The target is the enamine deaminase RidA (YjgF/YER057c/UK114 family) from Dielma fastidiosa.

Target sequence: MIRKIDTKRESSRFVIHQGLAVFTGHISPFADDLRGQSEDILYRYEELMSKFNLKKENIIYYTAYLKDISKADEFNDVWNTWVIRHHEPAGIIVQAVPNQSLPYGDNVQLELSLIVAMEENDVEN

Starting nanobody, numbered sequentially along the chain: QVQLVESGGGSVQAGGSLRLSCAASGSISDFLAMAWFRQAPGKGREGVAVIIGGRTRYDAVKGRFTISQDNAKNTLYLQMNSLKPEDTAMYYCAAEELIQASPSILHFEFTFYWGQGTQVTVSS

In silico complex, binder last:
Amino acid sequence: MIRKIDTKRESSRFVIHQGLAVFTGHISPFADDLRGQSEDILYRYEELMSKFNLKKENIIYYTAYLKDISKADEFNDVWNTWVIRHHEPAGIIVQAVPNQSLPYGDNVQLELSLIVAMEENDVEN
Amino acid sequence: QVQLVESGGGSVQAGGSLRLSCAASGSISDFLAMAWFRQAPGKGREGVAVIIGGRTRYDAVKGRFTISQDNAKNTLYLQMNSLKPEDTAMYYCAAEELIQASPSILHFEFTFYWGQGTQVTVSS
């Protein structure tokens, strides 16, 4: 059964199905630069994953939407420091225009989406 | 549903201090995050400070503003020191709550609950 979390008319924050948690994109409205936004988004993911007993080493896929793809190395520096060694997920970095309907102005530089595998005993819950 | 009411705004000379308060209608210890935002005329709303999981994660004005919370009073604070004219803005309190619905459907909004704002004006 598909479990949907933080569901709106158009989308959910994340969805759990068949042992996978699939997250919508997350942004940070607080930091001024890409490094700070990357760190804040990853911290928010840690808090969410902890709440739902999802483990960082079980991230299997990421999609990073960068406003400025020429800064991909800056994102990668933060990401490579954060990700669990030997548990590196598949993923892609692409250039994308931030969602302008949010009230946070135009300083959003990163949106990050994750897919996380669940432990076998947690799938039944 | 959570209601947030800001207070403590006003006019102050540069170099002065103000303390903003945000009273919540529910228990603030259950929020994933609480934050202060500000919006100056003609600009977008920007994050000022945030507490996530009970810990401070961001302070946009680097040591001049301090965010804190008092769970017993269900109140979020922003202590604003060494104020400058560029701090002039409407200040908003925001809160993020993750509420799980039944096992079949989880229904939240991915938006902060927002207060109506309190004006801070810093004269030179």

The structures and effects described here are computed, not measured, and real binding may differ.

The first candidate combines R55I in CDR2 with L106F in CDR3. The binder's Arg55 hydrogen-bonds to target Tyr43 and forms a salt bridge with Glu47, while its Leu106 only grazes target Lys4 and Ile5. Predicted binding is weaker, and the nanobody cannot be placed reliably. Isoleucine can make neither of arginine's polar interactions, a plausible cost, though the two mutations cannot be separated.

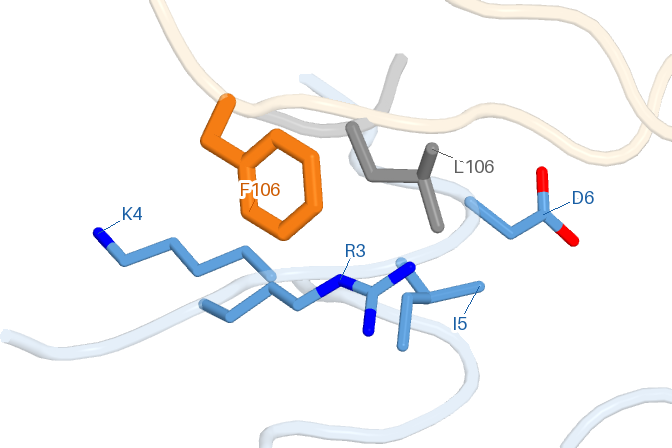
L106F overlaid on the earlier pose near target Lys4 and Ile5, with the old side chain gray, the new one orange and target residues blue. Only one of the repeated predictions is pictured each time, with dashes for its possible hydrogen bonds; the description keeps to bonds found in a majority of the models.

T56R changes a CDR2 threonine that has no consistent contact with the target. Computed binding is essentially unchanged. Arg56 lies against target Tyr43 and hydrogen-bonds to it through its own backbone, but these contacts bring no clear benefit, and the starting sequence remains the working design.

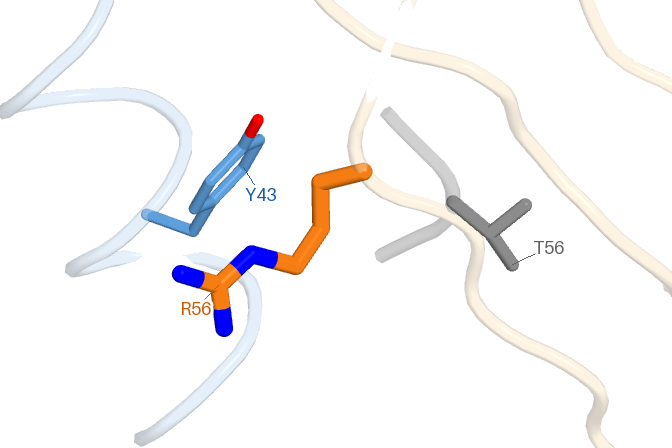
T56R beside target Tyr43, with the old binder overlaid on the new pose.

Next come A35I, L106I and E109M. The binder's Ala35, in CDR1, rests against target Phe30; its Leu106 brushes target Lys4 and Ile5, and its Glu109 brushes Asp6 and Lys8. The set is disfavored by the calculation and yields no dependable pose. A branched side chain at 35 may crowd the target's phenylalanine, but that mutation is not tested alone.

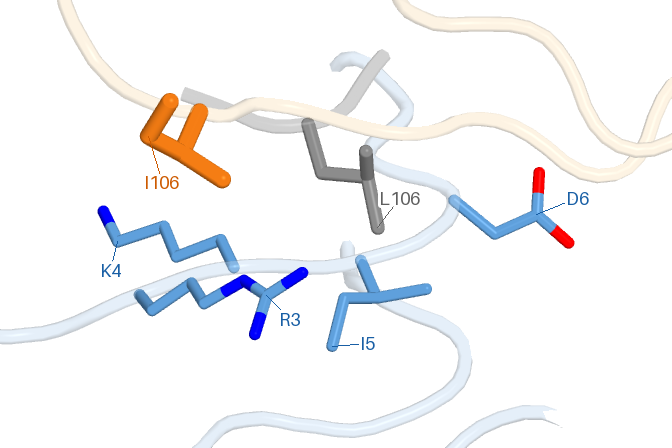
L106I overlaid on the earlier pose, near target Lys4 and Ile5.

V50T and Y58D both alter CDR2. The binder's Val50 touches target Phe30, and its Tyr58 lies against Phe30 and Ala31 and hydrogen-bonds to the Phe30 backbone. The prediction is about level, and neither mutation is kept. Thr50, similar in shape to valine, preserves its contact, whereas Asp58 disengages. New salt bridges, from binder Arg55 to target Glu46 and binder Arg57 to target Asp40, may offset the losses.

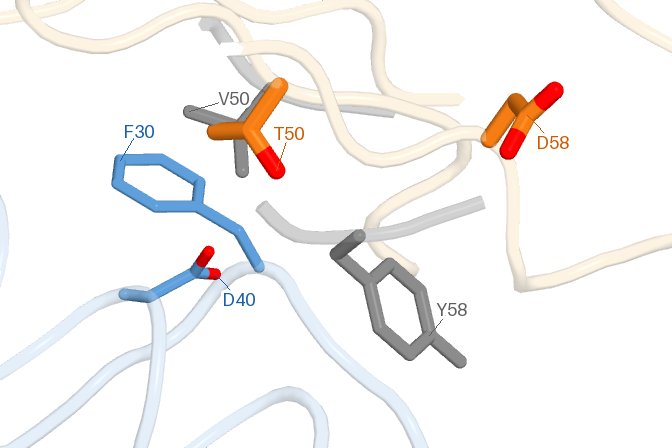
Y58D and V50T with target Phe30 and Asp40, the old binder overlaid on the new pose.

I52L changes the CDR2 residue that sits against Tyr43, Arg44 and Glu47 on a target helix. It is predicted to improve binding and joins the working design. Leu52 touches the same residues, but the pose shifts: binder Leu32 reaches target Leu48, binder Arg57 pairs with target Asp40, and CDR3 gives up contacts with target Ile5 and Asp6 while gaining one with His17. Moving the side chain's branch one carbon outward probably lets the nanobody seat differently on the helix.

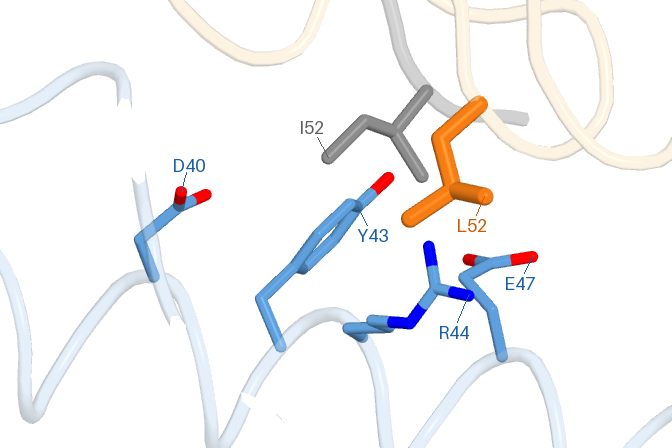
I52L among target Asp40, Tyr43, Arg44 and Glu47.

The following candidate carries R57Y, S104G and L106G. Binder Arg57 contacts target Tyr43 and forms the salt bridge with Asp40, while binder Ser104 has no regular partner. Binder Leu106 now lies against Ile16 on a target strand, their backbones hydrogen-bonded. Computed binding goes down sharply, with no trustworthy pose. Two new glycines could make CDR3 too flexible, and the salt bridge is no longer possible, but the blame cannot be apportioned.

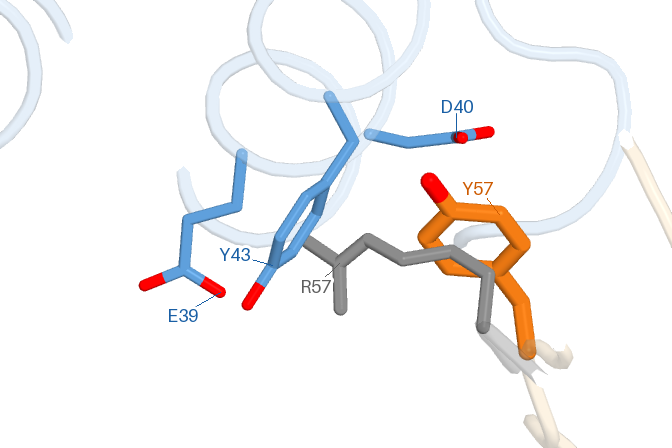
R57Y near target Glu39, Asp40 and Tyr43.

E109Q removes the charge from a CDR3 glutamate that rests against target Arg13. Predicted binding stays about the same, and the mutation is left behind. Gln109 only skims target Arg9, Ser11, Ser12 and Arg13, while binder Phe108 gains a backbone hydrogen bond with Arg13 and binder Trp114 loses target Tyr104. The negative charge appears dispensable.

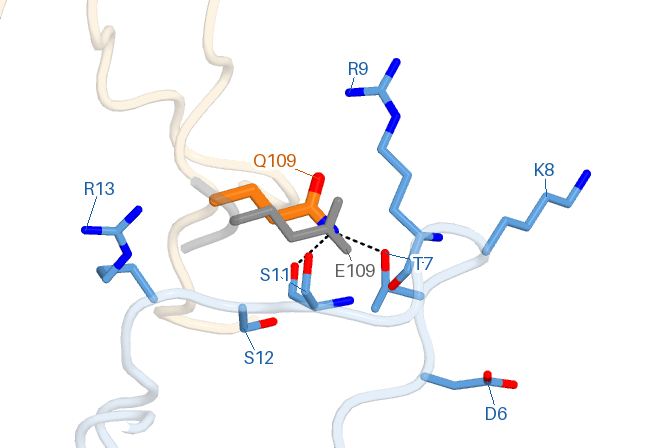
E109Q near target Arg9, Ser11, Ser12 and Arg13.

G53R puts a long, positive side chain on a CDR2 glycine that lightly touches target Glu47. It is predicted to impair binding, and no convincing complex emerges. Despite the nearby acid, there may be too little room for arginine, or the loop may need a backbone conformation that glycine adopts more easily.

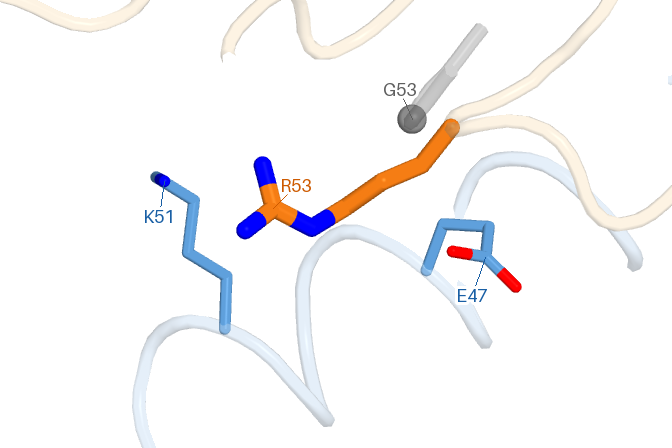
G53R near target Glu47 and Lys51.

S102V, H107L and T111W all fall in CDR3. Binder Ser102 makes no lasting contact, His107 lies against target Val15, and Thr111 is at the fringe of target Arg9 and Ser11. This candidate comes out far behind in the prediction, its placement uncertain. Three more hydrophobic side chains might reshape the loop, but there are no reliable contacts to explain the result.

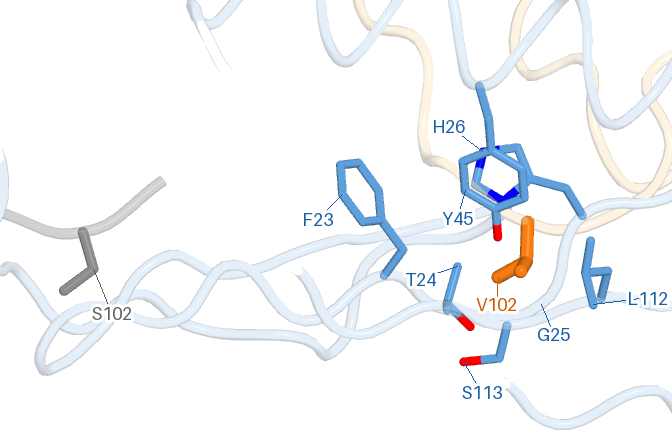
S102V overlaid on the earlier pose, with target Phe23, His26 and Tyr45 among the residues drawn.

I105Y and F108I also change CDR3. Binder Ile105 touches target His17; binder Phe108 contacts target Phe14 and Phe52 and pairs with the Phe14 backbone. Computed binding hardly moves, and the working design stands. In a shifted pose, Tyr105 has no stable partner, Ile108 just reaches target Asp6, and the loop leaves target Val15 and Ile16. Binder Glu96 regains a salt bridge with target Arg13, so an alternative arrangement may compensate for the lost strand pairing.

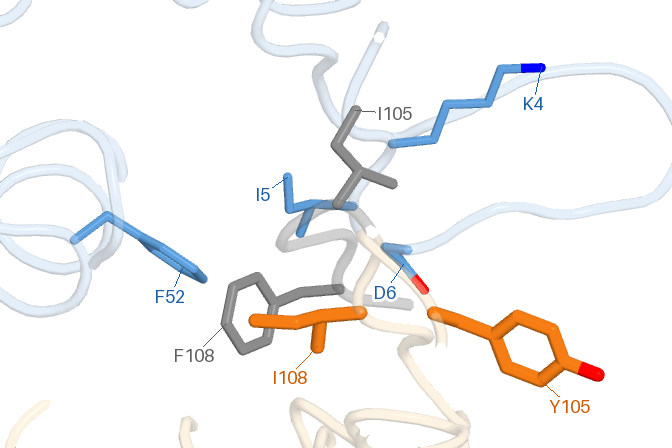
F108I and I105Y with target Ile5, Asp6 and Phe52, the old binder overlaid on the new pose.

T56R is now paired with L98I. Binder Thr56 still has no regular contact, and Leu98 in CDR3 rests against target Lys51 and Phe52. The pair is favored by the calculation, and both enter the working design. Arg56 finds no consistent partner, and Ile98 touches what leucine did, so the contacts do not explain the gain. Isoleucine may fit better, but T56R was tested alone only before I52L, which leaves the credit unsettled.

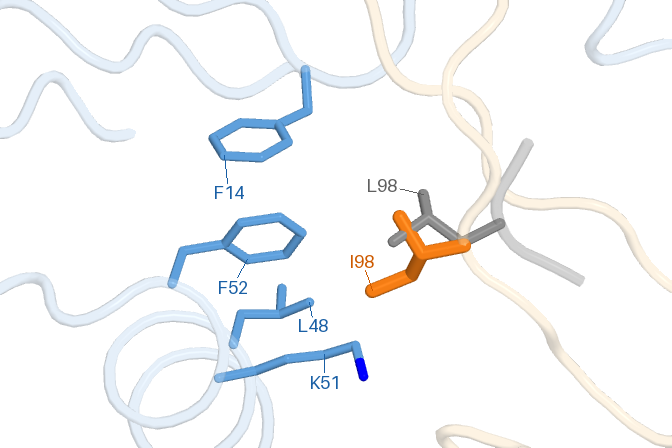
L98I among target Phe14, Leu48, Lys51 and Phe52.

The next candidate combines the reversion L52I with Y58F and F108M. Binder Leu52 lies against target Tyr43, Arg44 and Glu47, Tyr58 is by now disengaged, and Phe108 pairs with the backbone of target Phe14 while touching Phe14, Ile16 and Phe52. Predicted binding is weaker. The pose shifts, with Ile52 keeping the same neighbors and Phe58 meeting target Glu39, Asp40 and Tyr43. Met108 retains only target Phe52, and CDR3 loses its backbone bonds to the strand. The result fits the earlier preference for leucine at 52, though the other mutations may contribute.

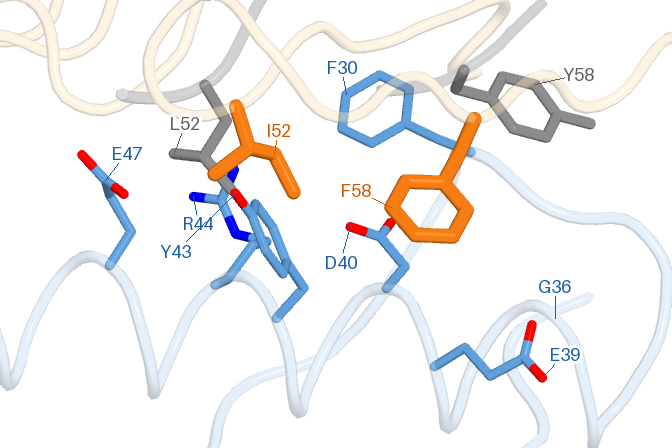
L52I and Y58F with target Phe30, Asp40, Tyr43, Arg44 and Glu47.

L32F, R57Y and Y58R come together. Binder Leu32 in CDR1 touches target Leu48, Arg57 touches target Tyr43, and Tyr58 has no settled contact. Computed binding goes up substantially, and all three are carried forward. In the shifted pose, Phe32 spreads across target Glu47, Leu48 and Lys51. Arg58 forms a salt bridge with target Asp32, hydrogen-bonds to the Pro29 backbone and rests against Ala31, while Tyr57 merely grazes target Phe30.

Elsewhere, binder Arg56 now pairs with target Asp40, and the backbone of binder Gly54 hydrogen-bonds to target Tyr43. Broader hydrophobic coverage of the helix and two arginines matched to acids probably explain the gain, although no mutation is isolated. R57Y, earlier part of a strongly disfavored set, is evidently acceptable in this company.

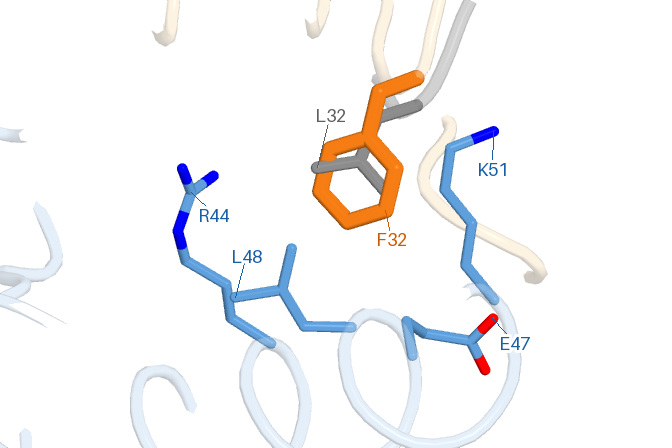
L32F beside target Arg44, Glu47, Leu48 and Lys51.

V50I adds a carbon to the binder valine that touches target Phe30. The calculation shows no real preference, so valine stays. Ile50 makes the same contact, suggesting that the site accepts slightly more bulk without rewarding it.

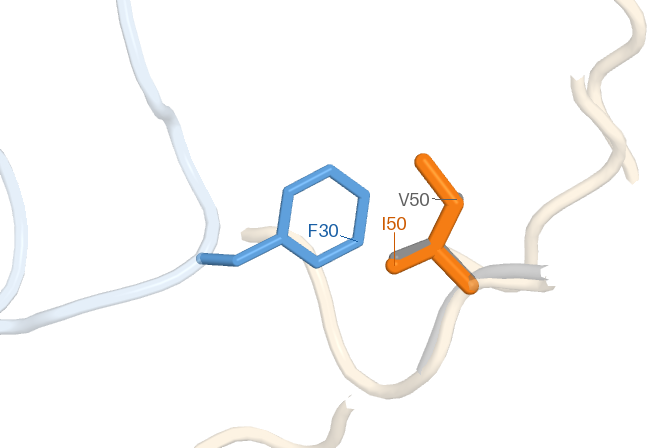
V50I beside target Phe30.

R58M, I98V and L106R follow. Binder Arg58 engages target Pro29, Ala31 and Asp32, Ile98 touches target Lys51 and Phe52, and Leu106 pairs with target Ile16. The combination is predicted to impair binding. Met58 only brushes target Phe30, Val98 trades target Lys51 for Phe14, and Arg106 keeps both the backbone bond and the contact with Ile16. Losing the salt bridge and hydrogen bond at 58 is the likeliest cause, though the smaller residue at 98 could also matter.

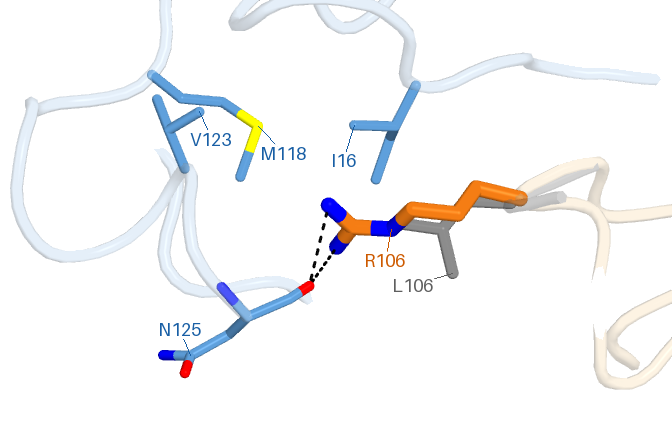
L106R near target Ile16, Met118, Val123 and Asn125.

Another candidate brings R58Y, L106G and E109R. Binder Arg58 holds target Asp32 and the Pro29 backbone, Leu106 rests on target Ile16, and Glu109 is in slight contact with target Arg13. Predicted binding is much weaker. The pose shifts, and Tyr58 lies against target Phe30 without arginine's polar bonds. Gly106 keeps its backbone bond but has no side chain to cover Ile16, and Arg109 brings a like charge near target Arg13. Binder Arg56 also loses its packing against target Asp40, and binder Arg45 against target Pro103. Several losses probably add up.

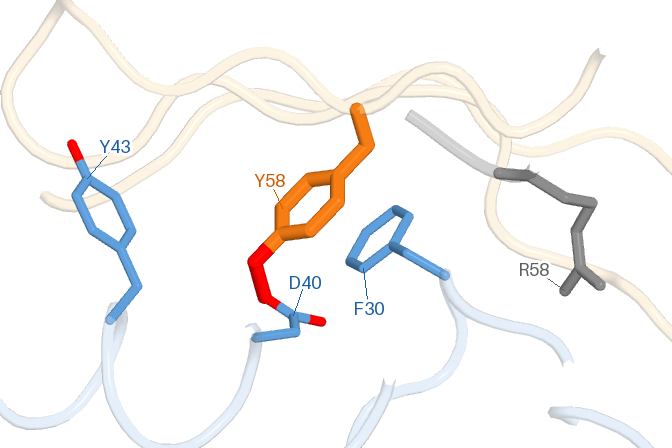
R58Y with target Phe30, Asp40 and Tyr43, the old binder overlaid on the new pose.

L106Q places a polar side chain where the binder's leucine touches target Ile16 and pairs with its backbone. Computed binding holds roughly steady, and leucine is retained. Gln106 preserves both interactions, which suggests that this position need not be strongly hydrophobic.

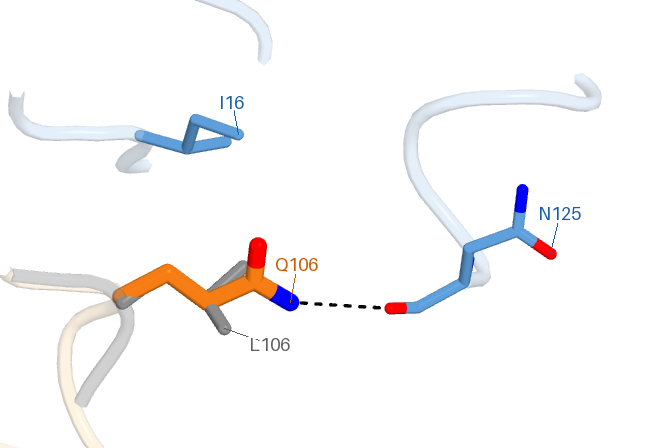
L106Q near target Ile16 and Asn125.

L106W puts a large aromatic ring in place of that same leucine beside target Ile16. The prediction is about even, and the working design is unchanged. Trp106 maintains the backbone bond and the Ile16 contact and also reaches target Glu124, to no clear advantage. The backbone pairing seems to matter more here than the exact side chain.

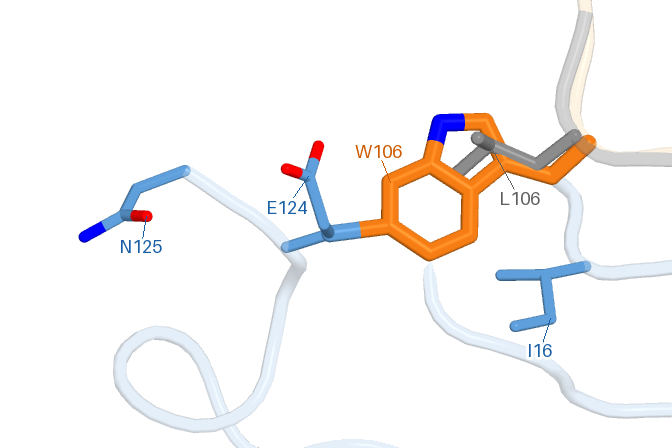
L106W near target Ile16, Glu124 and Asn125.

The best design overall carries L32F, I52L, T56R, R57Y, Y58R and L98I. Its interface is modelled with confidence, and its predicted binding is much stronger than that of the starting nanobody.

Final sequence: QVQLVESGGGSVQAGGSLRLSCAASGSISDFFAMAWFRQAPGKGREGVAVILGGRRYRDAVKGRFTISQDNAKNTLYLQMNSLKPEDTAMYYCAAEEIIQASPSILHFEFTFYWGQGTQVTVSS

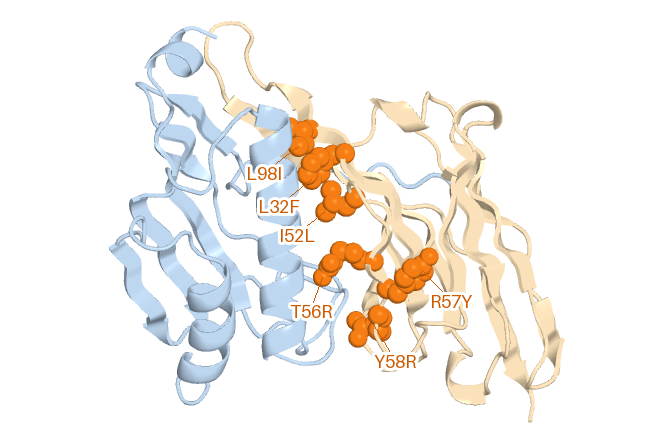
The final complex, with the target pale blue, the binder pale orange and side chains that differ from the start as orange spheres.

On this target, the predictions favor hydrophobic coverage of the helical face from Tyr43 to Phe52, flanked by charge pairs. The binder supplies that coverage with leucine at 52, preferred to isoleucine in a direct comparison, and with Phe32 and Ile98, both of which arrived in groups. Binder Arg56 and Arg58 meet target Asp40 and Asp32, and binder Glu96 meets target Arg44. The case for arginine at 58 is suggestive, since both candidates that remove it fall behind, although each has other mutations.

The target's Pro29 and Phe30 rest against binder Phe37, with Ala35 and Val50 also touching Phe30; modest changes at 50 make little computed difference. In CDR3, the favored design pairs the backbones of binder 106 and 108 with target Ile16 and Phe14, and sets Phe108 and Phe110 against the target's Phe14, Leu48 and Phe52. Position 106 accepts leucine, glutamine or tryptophan about equally. The predictions argue against arginine in place of binder Gly53 and, less firmly because these changes came in combinations, against glycine at 106, extra bulk at 35, isoleucine at 55 and several hydrophobic substitutions at once in CDR3.